Researcher: An arginine on a helix, with an aspartate right after it in the chain, is what catches my eye on this target, an HTH hxlR-type domain-containing protein from Actinomycetes. The binder is a nanobody. Here are the starting sequences, both numbered straight along the chain.

Target: MALTRQDAAAASCEDETCPIARAVRVLDGKWTMLIIRDLLGGVRRFSELRASLVGISPKTLTDRLRELEGGGLVTRTVYAEIPPRVEYRLTETGRRLGPVVDALAVWGAGLADGPREAAGTVGTRTSAHTSAAGPQV

Starting nanobody: QVQLVESGGGLVQPGGSLRLSCVASGFTISKADINWFRQAPGKEREFVAGVSGPSGYTYYADSVKGRFTVSRDDAKNTVYLQMNSLKPEDTGVYYCKRMKSEDQPALWGQGTQVTVSS

What holds them together?

Modeller: The structures and the binding effects here are all calculated; none has been measured. In the starting model, that arginine is the target's Arg37. The binder's Tyr57, in CDR2, packs on it and on Leu40 and Val101, and hydrogen-bonds to Asp102. Nearby, binder Ser55 rests on Asp38, Pro54 on Ser52, and Tyr59 on Ala105. In CDR3, Lys97 forms a salt bridge with Asp113 and Met99 packs on Ala109. Framework Phe47 packs on Val106 and Ala109.

Researcher: Start with P54M. The proline touches the target's Ser52. What does a longer, flexible side chain do?

Modeller: The edit is predicted to be tolerated, with affinity about level, so the working design remains the starting one. Met54 reaches Ala51 as well as Ser52. That suits a nonpolar side chain, but the extra contact brings no clear predicted gain.

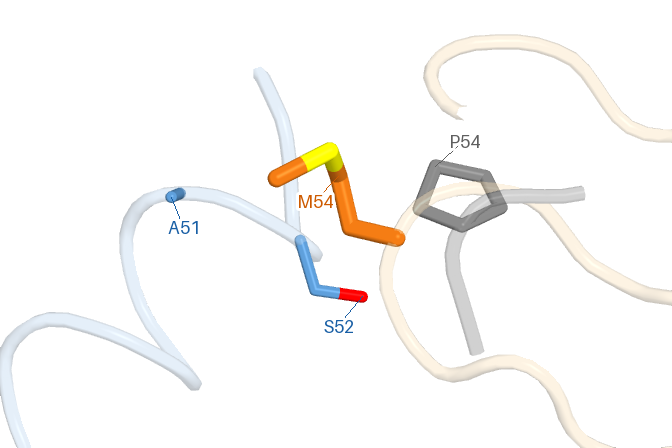
P54M at the target's Ala51 and Ser52, with the old side chain gray, the new one orange and the target's residues blue. In every panel, a dashed line is a polar contact in that particular model; a bond that most other predictions lack is treated as absent in the text.

Researcher: Now P54M again, together with A106F. Ala106, in CDR3, only grazes the target's Asp113.

Modeller: Predicted affinity increases, and this mutant becomes the working design. Phe106 packs on Asp113, Glu117, Val122 and Gly123, while Lys97 adds a salt bridge with Glu117. Since P54M alone is about neutral, the gain probably comes mostly from A106F, whose large ring covers surface that alanine cannot reach.

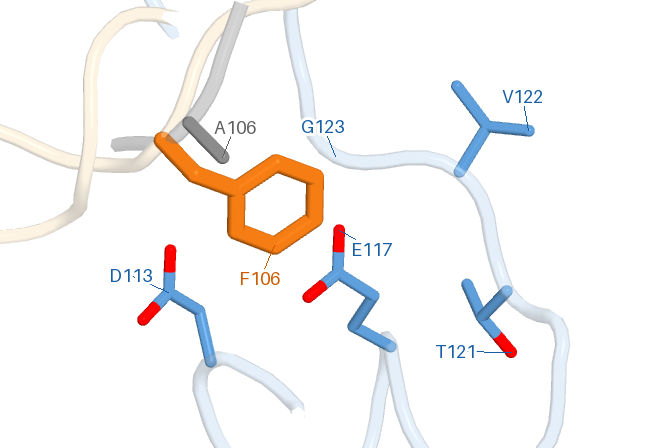
A106F beside the target's Asp113, Glu117, Thr121, Val122 and Gly123.

Researcher: Next, Y57W with K100N. Tyr57 packs on Arg37, Leu40 and Val101; Lys100 packs on Asp113 and bonds to it through its backbone.

Modeller: The pair is computed to be strongly unfavorable, and the working design stays. The model gives no reliable placement for this mutant, so its new contacts can't be read. One edit gives up tyrosine's hydroxyl and the other a positive charge near Asp113; either could matter, and nothing here separates them.

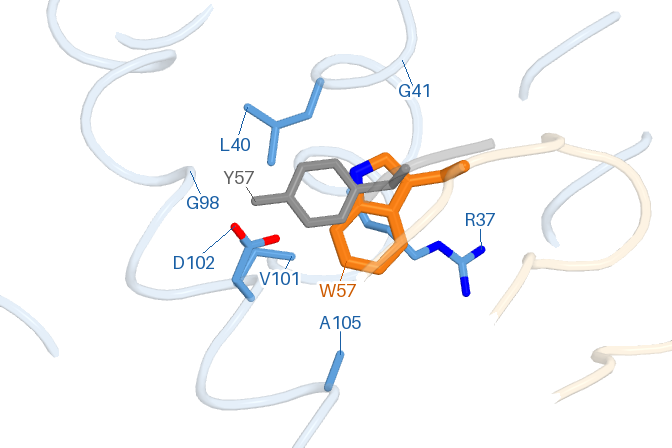
Y57W near the target's Arg37, Leu40, Gly41, Gly98, Val101, Asp102 and Ala105.

Researcher: S52M is a single edit. Ser52 in the binder sits against Arg37.

Modeller: It is disfavored by the calculation, and the working design is kept. Met52 still packs on Arg37, but other contacts go: Met54 with the target's Ser52, Lys100's backbone bond to Asp113, and Trp108's hydrogen bond to Glu117. The bulkier side chain may shift the binder slightly, at the cost of those contacts.

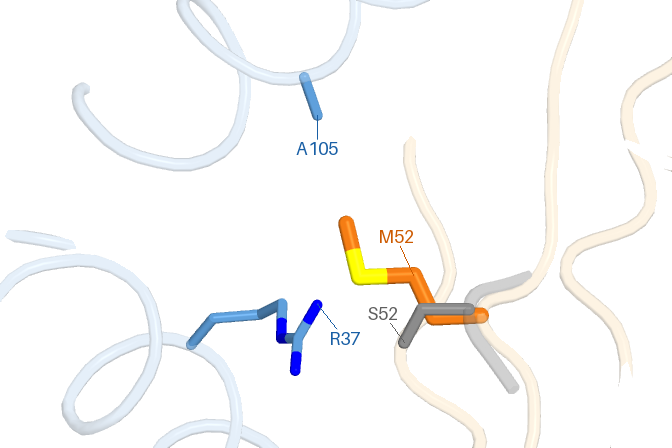
S52M at the target's Arg37 and Ala105.

Researcher: And S55F? Ser55 packs only on Asp38.

Modeller: This edit is predicted to be highly advantageous, and the mutant becomes the working design. Phe55 packs on Asp38, Arg44, Glu48 and Ser52. Binder Ser52 now hydrogen-bonds to Arg37, and Met54 regains Ala51. A broad aromatic ring probably fills space here that a small serine leaves open.

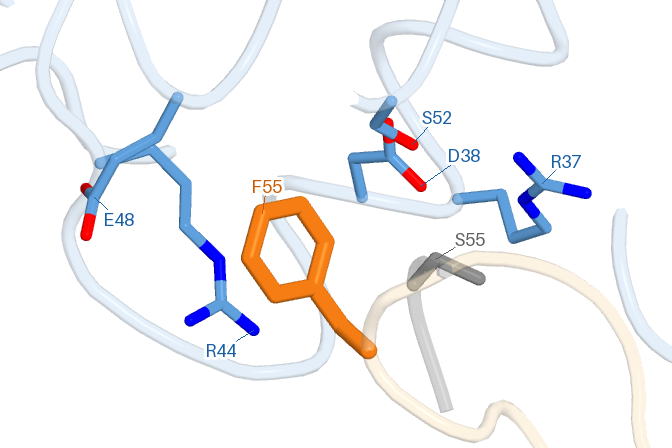
S55F among the target's Arg37, Asp38, Arg44, Glu48 and Ser52.

Researcher: Then take F55L with F106L. Phe55 has the contacts you just listed, and Phe106 packs on Asp113.

Modeller: The double mutant is predicted to bind worse, so the working design is unchanged. Leu55 keeps Asp38, Arg44 and Ser52 but loses Glu48. Leu106 still packs on Asp113, and its backbone bonds to the backbone of Ala118. Leucine is nonpolar but smaller and not aromatic, which may explain the loss, though the two positions can't be told apart.

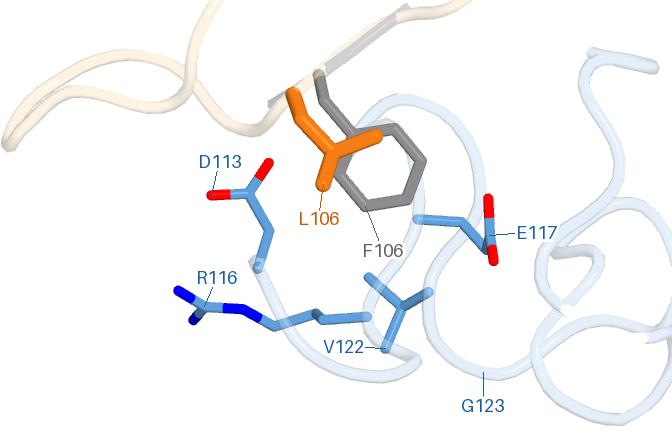
F106L near the target's Asp113, Arg116, Glu117, Val122 and Gly123.

Researcher: Y57E comes with L107I. Tyr57 packs on Arg37, Leu40 and Val101 and bonds to the backbone of Asp102. Leu107 grazes Thr124 and Thr126.

Modeller: Predicted affinity decreases sharply, and the working design stands. Glu57 keeps only a hydrogen bond to the backbone of Gly41, Ile107 has no steady contact, and binder Ser52 loses its bond to Arg37. Glutamate lacks the ring and brings a negative charge close to Asp38 and Asp102, a likely handicap, although L107I is also present.

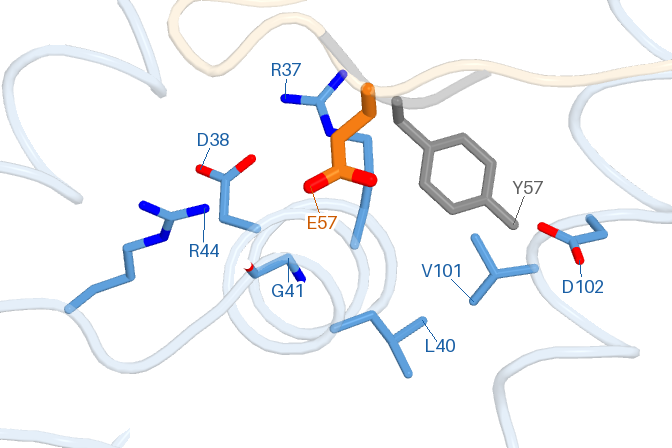
Y57E near the target's Arg37, Asp38, Leu40, Gly41, Arg44, Val101 and Asp102.

Researcher: What about E102K, a charge reversal in CDR3? Glu102 lightly touches the target's Lys30.

Modeller: The calculation sees almost no change, and the working design is retained. Lys102 finds no steady contact. The original touch is so slight that little seems to depend on it.

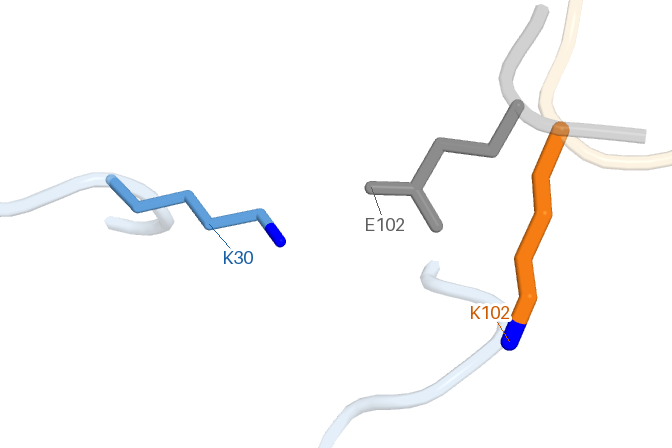
E102K near the target's Lys30.

Researcher: M54L with T58V, then. Met54 packs on Ala51 and Ser52, and Thr58 brushes Asp102.

Modeller: These edits are predicted to be tolerated, with no real gain, so the working design carries on. Leu54 covers the same two residues, and Val58 still brushes Asp102. At position 54, one mid-sized nonpolar side chain seems to replace another without much effect.

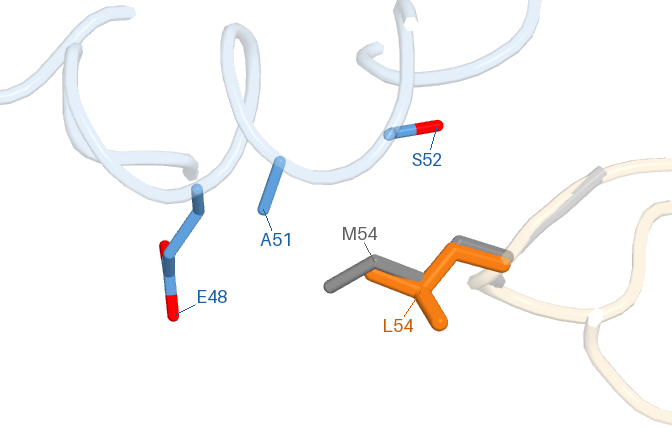
M54L against the target's Glu48, Ala51 and Ser52.

Researcher: Y59R is paired with L107H. Tyr59 packs on Ala105, and Leu107 has only those light threonine contacts.

Modeller: The pair is computed to be unfavorable and is not carried forward. Arg59 packs on Ala105 and Val106, but binder Ser52 loses its bond to Arg37 and Tyr57 comes off Leu40. A charged side chain is a poor match for nonpolar Ala105 and Val106, which may contribute; L107H could too.

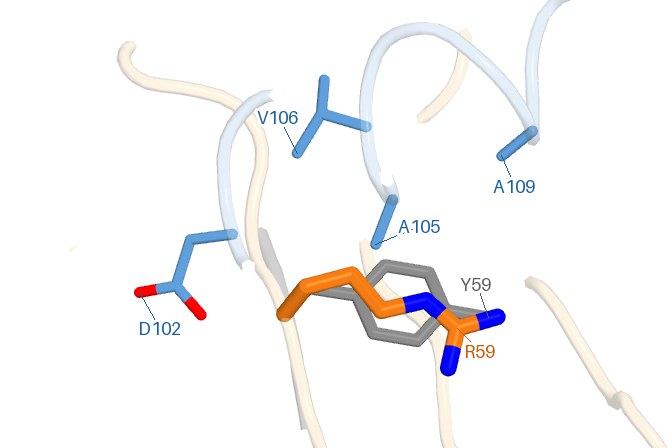
Y59R, from the mutant with L107H, near the target's Asp102, Ala105, Val106 and Ala109.

Researcher: Does Y59R fare differently with K100E? Lys100 sits lightly by Asp113 in this model.

Modeller: It is predicted to bind far worse, and the working design remains. Arg59 packs on Ala105. Glu100 makes a salt bridge with Arg116 and a hydrogen bond to the backbone of Gly114, yet these don't rescue the mutant. The new negative charge also lies near Asp113, which may offset them, and the Ser52 bond to Arg37 is lost again.

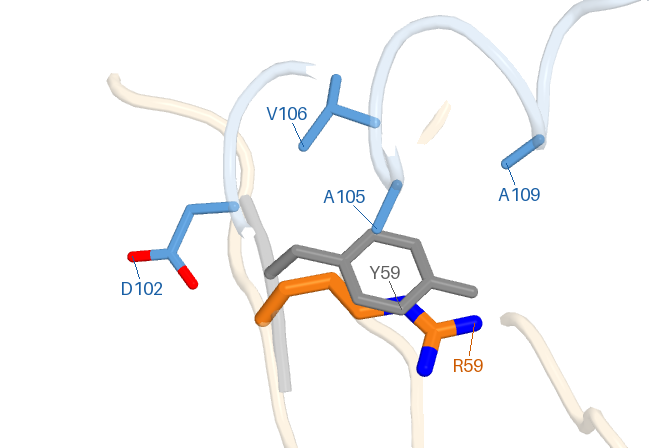
Y59R, from the mutant with K100E, near the target's Asp102, Ala105, Val106 and Ala109.

Researcher: F55A with Y57K changes both CDR2 rings. Phe55 covers Asp38, Arg44, Glu48 and Ser52; Tyr57 covers Arg37, Leu40 and Val101 and bonds to Asp102's backbone.

Modeller: Together they are predicted to be severely damaging, and the working design is kept. The placement is too uncertain to assign new contacts. Both aromatic surfaces are gone, and Lys57 would put a positive charge near Arg37, so a loss is plausible, but the shares are unknown.

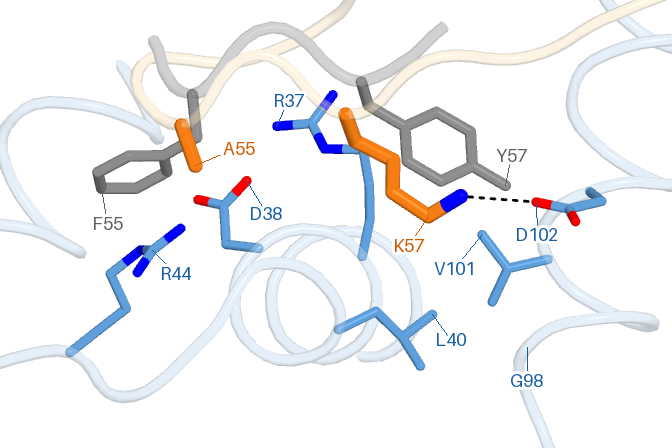
Y57K and F55A near the target's Arg37, Asp38, Leu40, Arg44, Gly98, Val101 and Asp102.

Researcher: Try S52W alone. Ser52 currently hydrogen-bonds to Arg37.

Modeller: Strongly disfavored by the calculation, so the working design doesn't change. Trp52 packs on Ala109 instead of Arg37. Tyr57 moves onto Asp38 and loses Val101, while Met99 loses Ala109. Tryptophan is probably too large here and pushes its neighbours out of place.

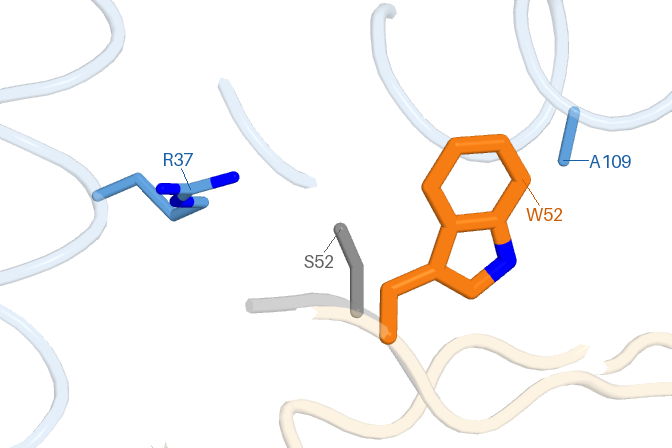
S52W near the target's Arg37 and Ala109.

Researcher: Y59S goes with R98Q. Tyr59 packs on Ala105; Arg98 has no steady contact with the target.

Modeller: Predicted affinity drops steeply, and the working design holds. No dependable pose emerges, so new contacts can't be described. Because Arg98 touches nothing steadily, losing the ring at 59 is the likelier cause, but the pair doesn't prove it.

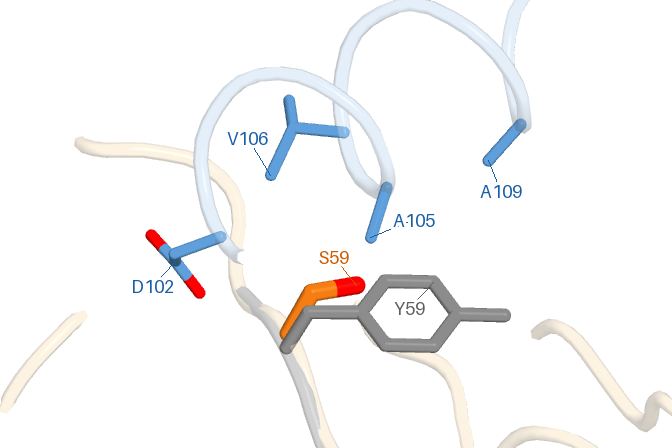
Y59S, with the mutant laid onto the earlier design's pose, near the target's Asp102, Ala105, Val106 and Ala109.

Researcher: M54H with Y57M: Met54 sits on Ala51 and Ser52, and Tyr57 has its usual contacts with Arg37, Leu40, Val101 and Asp102.

Modeller: This mutant is computed to be far less favorable, and the working design stays put. His54 keeps Ser52 only. Met57 packs on Gly41, and Tyr59 turns to Arg37. Methionine is nonpolar but has neither ring nor hydroxyl, which may be why it can't stand in for tyrosine; M54H may add to the loss.

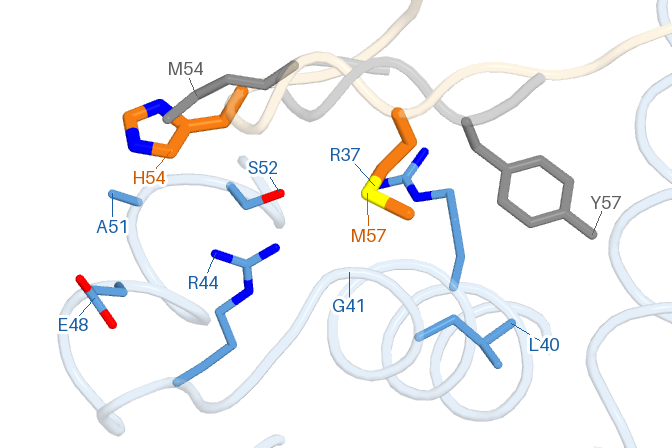
Y57M and M54H near the target's Arg37, Leu40, Gly41, Arg44, Glu48, Ala51 and Ser52.

Researcher: F55G with F106P strips a ring from each loop. Phe55 covers Asp38, Arg44, Glu48 and Ser52, and Phe106 packs on Asp113.

Modeller: The result is predicted to be very damaging, and the working design is unchanged. Gly55 offers only a backbone hydrogen bond to Arg44. Pro106 packs on Asp113 and Glu117, and Lys100 bonds to the backbone of Asp113. With contact kept around 106, the missing side chain at 55 is a likely main cause, though not an isolated one.

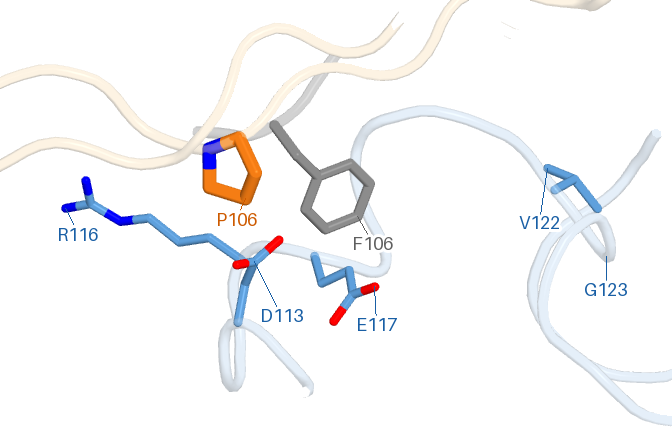
F106P near the target's Asp113, Arg116, Glu117, Val122 and Gly123.

Researcher: D33T brings S52M back. Asp33, in CDR1, has no steady contact, and Ser52 bonds to Arg37.

Modeller: This time the combination is favored by the calculation, and the mutant becomes the working design. Met52 packs on Arg37 in place of the hydrogen bond, and Thr33 still touches nothing steadily. S52M is unfavorable on its own before Phe55 is present, so either D33T or the changed surroundings could be responsible. The contacts don't settle it.

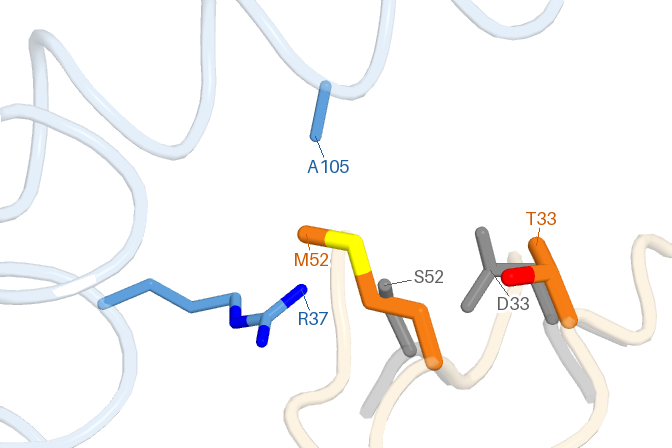
S52M and D33T, with the target's Arg37 and Ala105.

Researcher: And F55S with F106P, on this new background? Phe55 keeps its four partners, and Phe106 packs on Asp113 and Glu117.

Modeller: It is predicted to bind much worse, so the working design stays. Ser55 merely grazes Arg37, Asp38 and Ser52. Pro106 holds Asp113 but not Glu117, Met54 loses Ala51, and Trp108 loses its bond to Glu117. Serine is too small to replace the ring's coverage, a likely part of the loss alongside F106P.

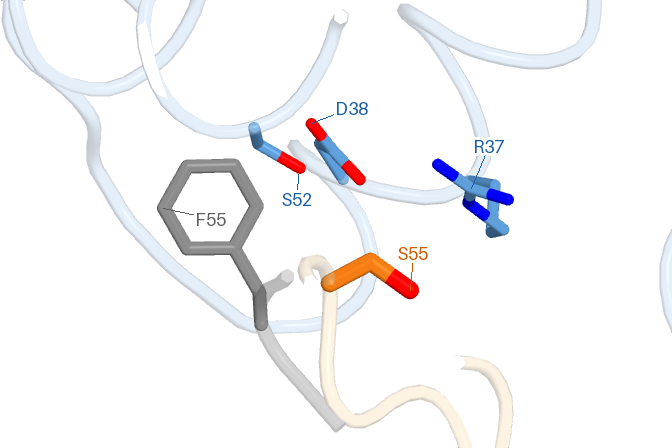
F55S, with the old binder laid onto the new pose, near the target's Arg37, Asp38 and Ser52.

Researcher: Which design comes out best overall?

Modeller: The one carrying D33T, S52M, P54M, S55F and A106F. It is predicted to bind far better than the start.

Final nanobody: QVQLVESGGGLVQPGGSLRLSCVASGFTISKATINWFRQAPGKEREFVAGVMGMFGYTYYADSVKGRFTVSRDDAKNTVYLQMNSLKPEDTGVYYCKRMKSEDQPFLWGQGTQVTVSS

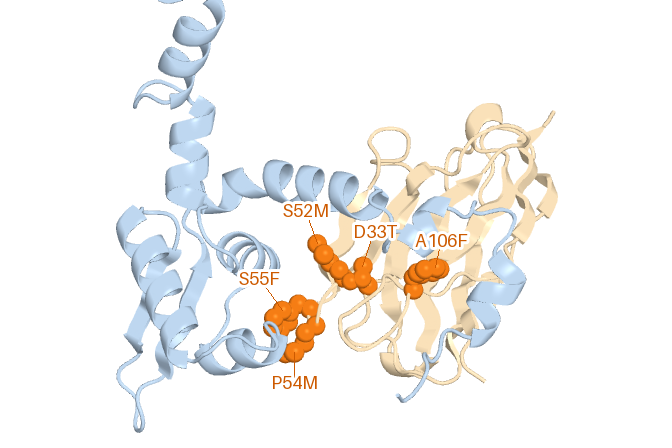
The whole final complex, target pale blue and binder pale orange, with side chains that differ from the start as orange spheres.

Researcher: So what does this target want from a binder?

Modeller: The predictions favor aromatic side chains in CDR2. Position 55 wants phenylalanine, over Asp38, Arg44, Glu48 and Ser52; adding it gives a large gain, and every mutant that replaces it does worse, though always with a second edit. Keep tyrosine at 57, between Arg37, Leu40, Val101 and Asp102: tryptophan, glutamate, lysine and methionine all appear in much weaker mutants, again never alone. Tyrosine at 59, on Ala105, also looks worth keeping, with the same caution.

Position 54 is more forgiving: proline, methionine and leucine rank about equally beside Ala51 and Ser52. At 52, avoid tryptophan; methionine depends on its context.

In CDR3, phenylalanine at 106 is favored near Asp113 and Glu117. Lysines at 97 and 100 suit that acidic patch, though 97 is never varied and 100 only in pairs. Avoid adding negative charge there, and avoid trading the CDR2 rings for small or charged side chains.